Exploring a minibinder against an NBR1-Ig-like domain

The target is an NBR1-Ig-like domain-containing protein from Thermomonosporaceae: MRASNPPAAPPRHRGDAATFIADITLPDCTRVGTGKTVTKVWRLKNSGKVPWEGYSLRRIDVPQRADQCQTISDVPIDDTRPGKMVDIRTDITTPRKPGLCYVRFKMVDASGKVAFPGSRPVNFQIIVQ

The starting design is an 88-residue helical minibinder: NKMSAEQLEQLEKNPKDYRALLMSVFKEMIEVLKEEGDSEEILELIAEIKKMMKKISKLSDKEFVKFVKKNYKGIEKMLKKFSEIKNQ

Folding the sequences together gives this model.
């Protein structure tokens, strides 16, 4: 018997939820020069019931190709209580080669496990030129 | 939207470099789209990008400059469609 479309995977912790609010810096397709370091800021909301303590955004586009934007692997997220917003900041270093940088991150809990396996990755998308 | 003065200068002074930039961006867009899925919308955009890449690869530098100036809005629409798909 064929089931209907399965629901998105639940959060790792019951009642946990995140809502993307805004790209505070570097909206999609922002043009950045080669060999530059710029700061990406995402704003997210803890829209669930689980406090975020020791959470990070983990880069999933790995290994980091030399012709791609370089970042740290785990971007720390400040402790964030349910209902509160948080700005998550990381430096991006653009390569010497012009092109598109599209880099994705998944939120992980303090143990390093993906918190929202059914959610789209957080990302940045810039044009290096 | 129209090209900025800086973009126009780069295109006219360094058309080979500008062509390489566009080709690199388009190649990466296709790779990202393939990872996003195989919906009709995704497949149509990939085909549109491939058609654009084929067209510009055959142009002389002078023809390329003219083509980009004429088709800048279409190129920007392609980038917007890409951004919208990945942010669904």
């Amino acid at each position: 018997m064929r089931a209907s479309n399965p629901p998105a995977a639940p959060p790792r912790h019951r009642g946990d939820a995140a809502t993307f609010i805004a790209d505070i810096t570097l909206p999609d397709c922002t043009r950045v020069g080669t060999g530059k370091t710029v700061t990406k800021v995402w704003r997210l909301k803890n829209s669930g019931k689980v406090p975020w303590e020791g959470y990070s955004l983990r880069r999933i586009d790995v290994p980091q190709r030399a012709d791609q934007c370089q970042t740290i692997s785990d971007v720390p997220i400040d402790d964030t209580r349910p209902g509160k917003m948080v700005d998550i900041r990381t430096d991006i270093t653009t390569p010497r080669k012009p092109g598109l940088c599209y880099v994705r991150f998944k939120m992980v809990d303090a143990s390093g496990k993906v918190a929202f396996p059914g959610s789209r990755p957080v990302n940045f998308q810039i044009i290096v030129q | 939207n129209k090209m900025s003065a800086e973009q126009l200068e780069q295109l006219e002074k360094n058309p080979k470099d500008y062509r390489a930039l566009l080709m690199s961006v388009f190649k990466e867009m296709i790779e990202v789209l393939k990872e996003e899925g195989d919906s009709e919308e995704i497949l149509e955009l990939i085909a549109e990008i491939k058609k654009m890449m084929k067209k510009i690869s055959k142009l002389s530098d002078k023809e390329f400059v003219k083509f980009v100036k004429k088709n800048y809005k279409g190129i920007e629409k392609m980038l917007k469609k890409f951004s919208e798909i990945k942010n669904q």

The site is a surface of strands edged by loops. Target P98, G99, L100 and Y102 offer places to pack, among charged residues such as D28, R31, R65 and R104. The binder meets it mainly with helices 2 and 4. All structures and binding outcomes here come from computer prediction, with nothing measured. Each variant is compared with the parent, the best design so far.

What's the verdict on V25→Y? Predicted binding is far weaker. Binder V25, on helix 2, rests against target G99 and L100, and the tyrosine variant has no reliable bound structure. Glycine lets a helix come close, probably too close for a large ring to fit.

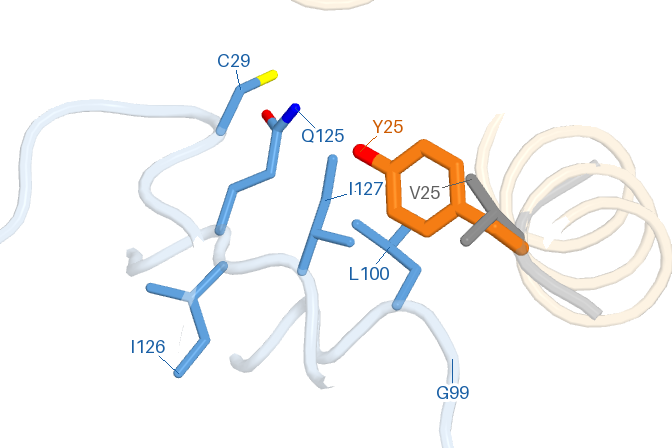
V25→Y overlaid on the parent's pose near target G99 and L100, with the old side chain gray, the new one orange and target residues blue. Dashes in these pictures mark polar contacts in a single prediction; the description keeps to bonds found in a majority of the models.

Does E28→I compromise recognition of the target? No, predicted recognition is about the same. This helix 2 glutamate forms a salt bridge with target R65, hydrogen-bonds to Q68 and touches L100. Isoleucine keeps only the L100 contact, which suggests the polar pairings are dispensable. The parent stays.

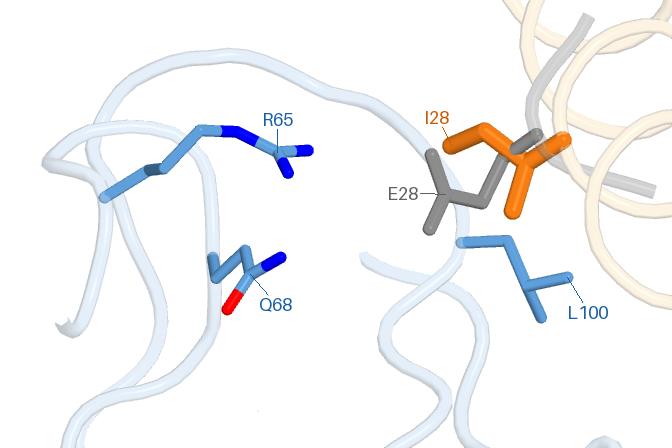
E28→I beside target R65, Q68 and L100.

Does K86→Y make the binder less effective? Yes, in the prediction. The helix 4 lysine lies against target Y102, while the tyrosine variant finds no dependable docking position. A rigid ring may be too bulky here.

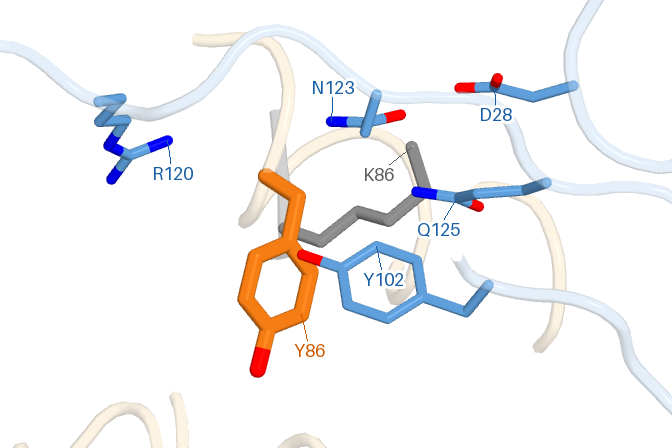
K86→Y near target Y102, R120 and N123.

How does S24→A fare? Predicted binding is stronger. The helix 2 serine hydrogen-bonds to the backbone of target P98, whereas alanine just grazes P98 and G99. Alanine favors helices and has no hydroxyl to strip of water, which may outweigh the lost bond. This variant becomes the parent.

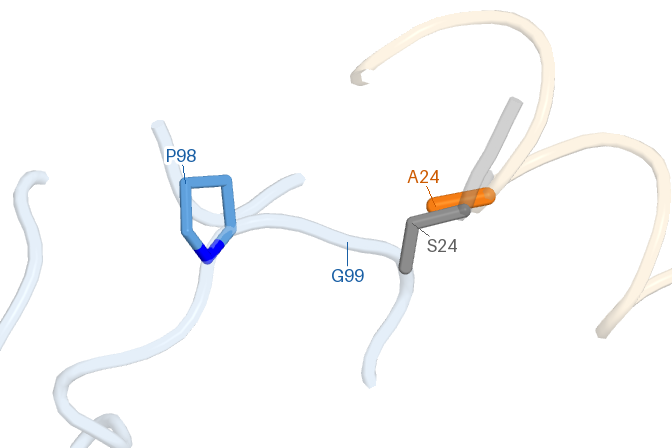
S24→A next to target P98 and G99.

Is recognition compromised by E41→Q? No, it is essentially unaffected in the model. Neither side chain holds a lasting target contact from this spot on helix 3, so the charge probably matters little. E41 stays.

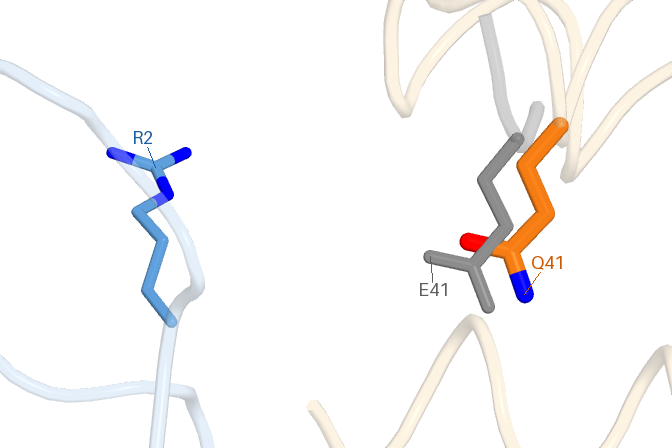
E41→Q with target R2.

Does K86→V leave the binder less effective? No, it is predicted to be far more effective. Valine still lies against target Y102, and its backbone now hydrogen-bonds to R120. Binder E35 also loses its close approach to the like-charged target D61. A compact, uncharged group plausibly fits better than lysine or tyrosine beside Y102 and the nearby arginines. The replacement is carried forward.

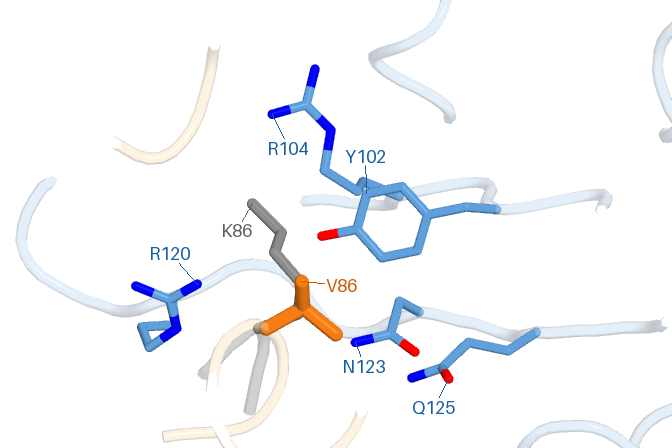
K86→V among target Y102, R104 and R120.

What's the verdict on Q7→Y? Predicted binding weakens. Both side chains reach from helix 1 to touch target R31, although binder S83 loses its packing against target D28 in the variant. These contacts offer no clear explanation.

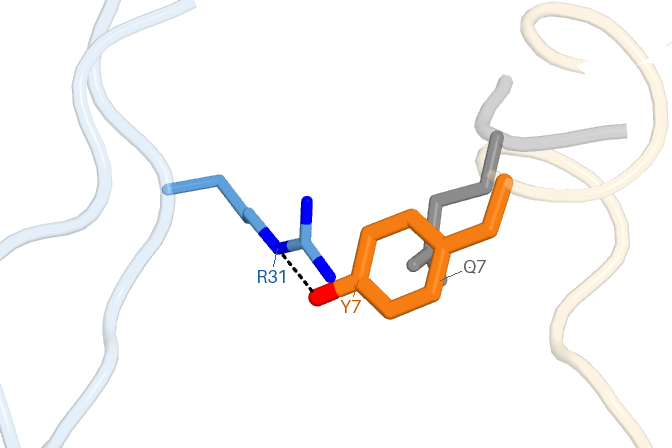
Q7→Y beside target R31.

Does N87→S compromise recognition? Yes, the model says it does. In the parent, this helix 4 asparagine hydrogen-bonds to target D28 and N123. The shorter serine bonds to Q125 instead, and binder S83 also switches from target D28 to Q125. The new bonds seem a poor substitute.

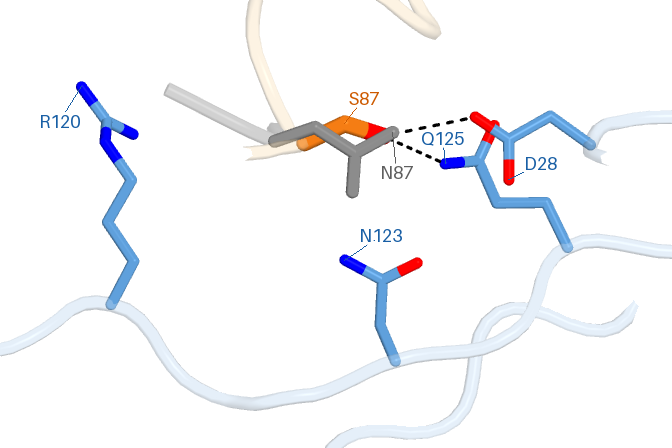
N87→S near target D28, N123 and Q125.

Is the binder less effective with N87→A? Yes, predicted binding falls. Alanine makes a backbone hydrogen bond to target R120 but cannot replace the bonds to D28 and N123, and binder S83 again trades D28 for Q125. Both variants suggest that the reach and bonding of the asparagine amide matter, and N87 stays.

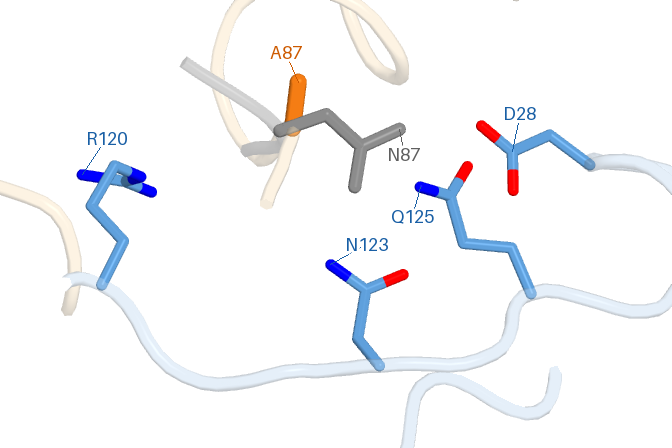
N87→A near target D28, R120 and N123.

What does V32→Y do to binding? It is predicted to weaken it. The helix 2 valine sits against target Y102. Tyrosine touches both Y102 and L100, and binder F82 gains contact with Y102 too. The extra contacts don't account for the decline, though the ring may crowd a spot that valine already fills.

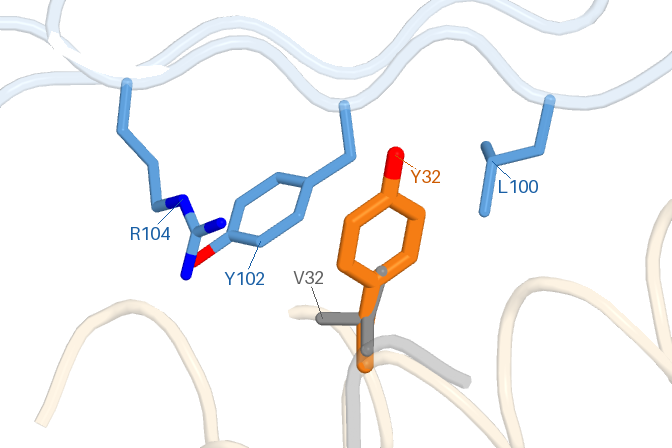
V32→Y beside target L100, Y102 and R104.

Does L21→F harm recognition? No, predicted recognition improves. Leucine, on helix 2, contacts target P98 and Q129, and phenylalanine keeps both while reaching I127. Elsewhere, binder Y72 and S83 gain hydrogen bonds to target R31 and Q125 respectively, while V25 and S83 each lose some packing. The ring probably covers this largely nonpolar patch more fully, and the variant becomes the parent.

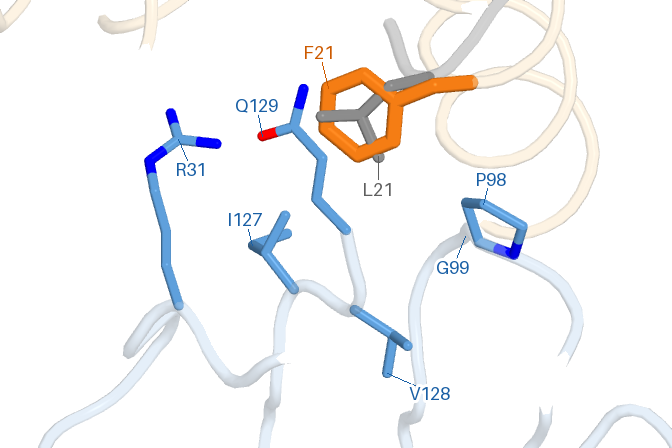
L21→F against target P98, I127 and Q129.

Does Y18→S render the binder less effective? Yes, according to the prediction. The helix 2 tyrosine only brushes target Q129, and serine has no persistent contact. Hydrogen bonds from binder Q10 to target Q129 and from binder Y72 to target R31 also disappear, though that alone does not establish a cause.

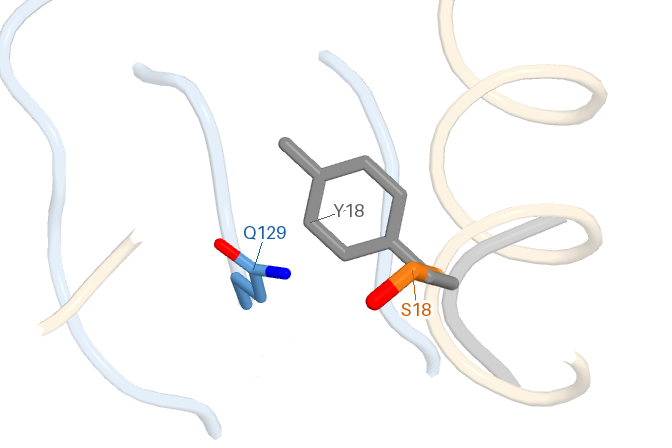
Y18→S near target Q129.

What's the verdict on binder D61→E? There is no real change in predicted binding. This part of helix 4 makes no steady contact with the target either way, and the charge is preserved. The parent is kept.

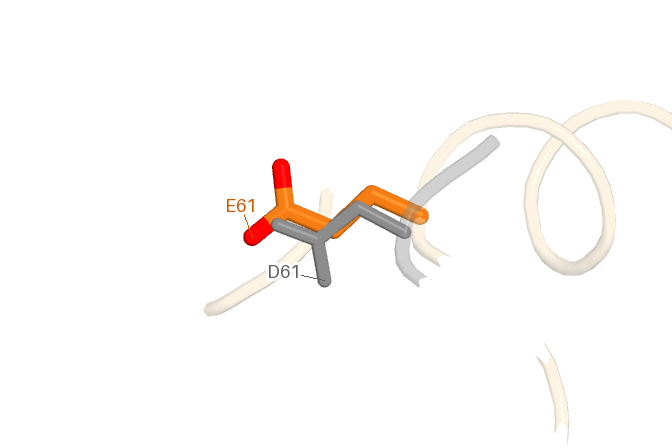
Binder D61→E, with no target residue close enough to draw.

Does E28→R compromise recognition? No, it improves in the model. Arginine gives up the salt bridge and puts a positive charge near target R65. However, it keeps the Q68 hydrogen bond and L100 contact, adds packing against Q68, and hydrogen-bonds to the backbone of Y102. Binder E31 now pairs with R65, and V25 regains L100. Since isoleucine made little difference, the gain likely comes from arginine's reach and hydrogen bonding more than from removing the acid. This is the new parent.

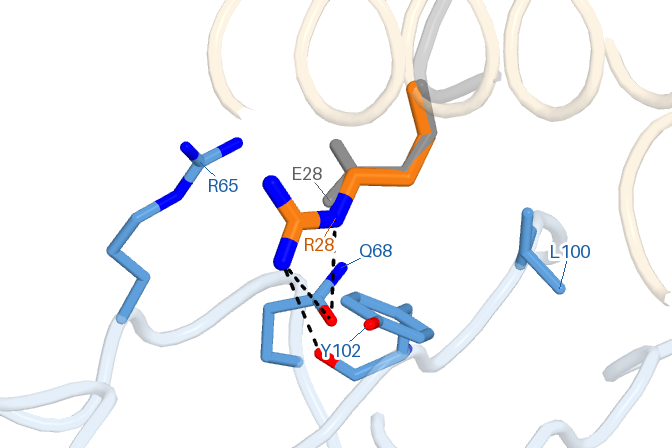
E28→R among target R65, Q68, L100 and Y102.

Is the binder less effective with Y72→F? No, it is predicted to be about equally effective. The helix 4 tyrosine hydrogen-bonds to target R31, which phenylalanine, lacking the hydroxyl, only skims. That bond appears to add little. Y72 stays.

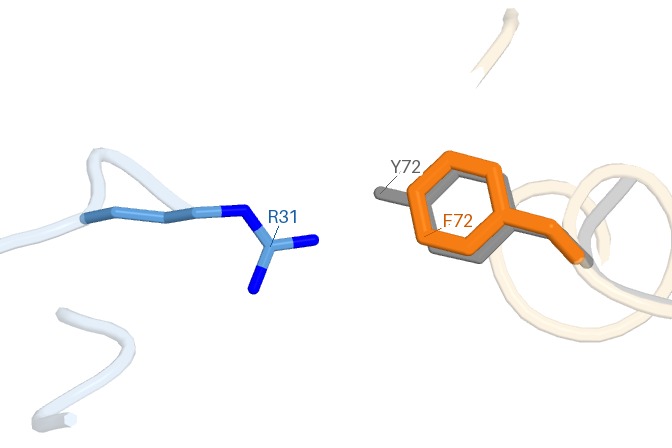
Y72→F beside target R31.

How does Y18→T fare? Predicted binding hardly changes, and the parent is kept. Threonine brushes target Q129 as tyrosine does. The hydrogen bonds from binder Q10 and Y72 vanish just as they did with serine, so their loss doesn't explain serine's poorer showing. Threonine's extra methyl may help, but the two variants also have different parents.

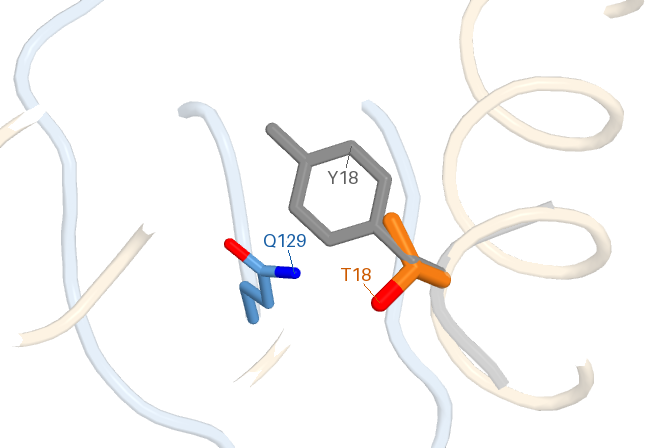
Y18→T near target Q129.

The best design carries L21→F/S24→A/E28→R/K86→V. It has a confidently modelled interface and is predicted to bind far better than the starting design.

Its sequence is: NKMSAEQLEQLEKNPKDYRAFLMAVFKRMIEVLKEEGDSEEILELIAEIKKMMKKISKLSDKEFVKFVKKNYKGIEKMLKKFSEIVNQ

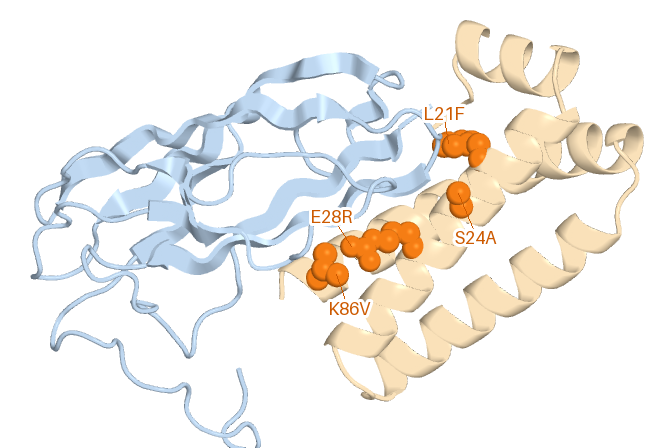
The final complex, with the target pale blue, the binder pale orange and the side chains that differ from the start as orange spheres.

So what does this target want? On binder helix 2, the predictions favor an aromatic ring at 21 over target P98 and I127, alanine at 24, and compact valines at 25 and 32 against G99, L100 and Y102. At binder position 28, they favor arginine's long reach to target Q68 and the Y102 backbone. Binder E31, E35, E36 and E76 pair with target arginines in the final model, though their contributions are untested.

On helix 4, the predictions favor a small nonpolar side chain at 86 against target Y102, and asparagine at 87 to bond with target D28 and N123. They argue against tyrosine at binder positions 7, 25, 32 and 86, serine at 18, and shortening N87. Conservative replacements away from the interface, at 41 and 61, make little predicted difference.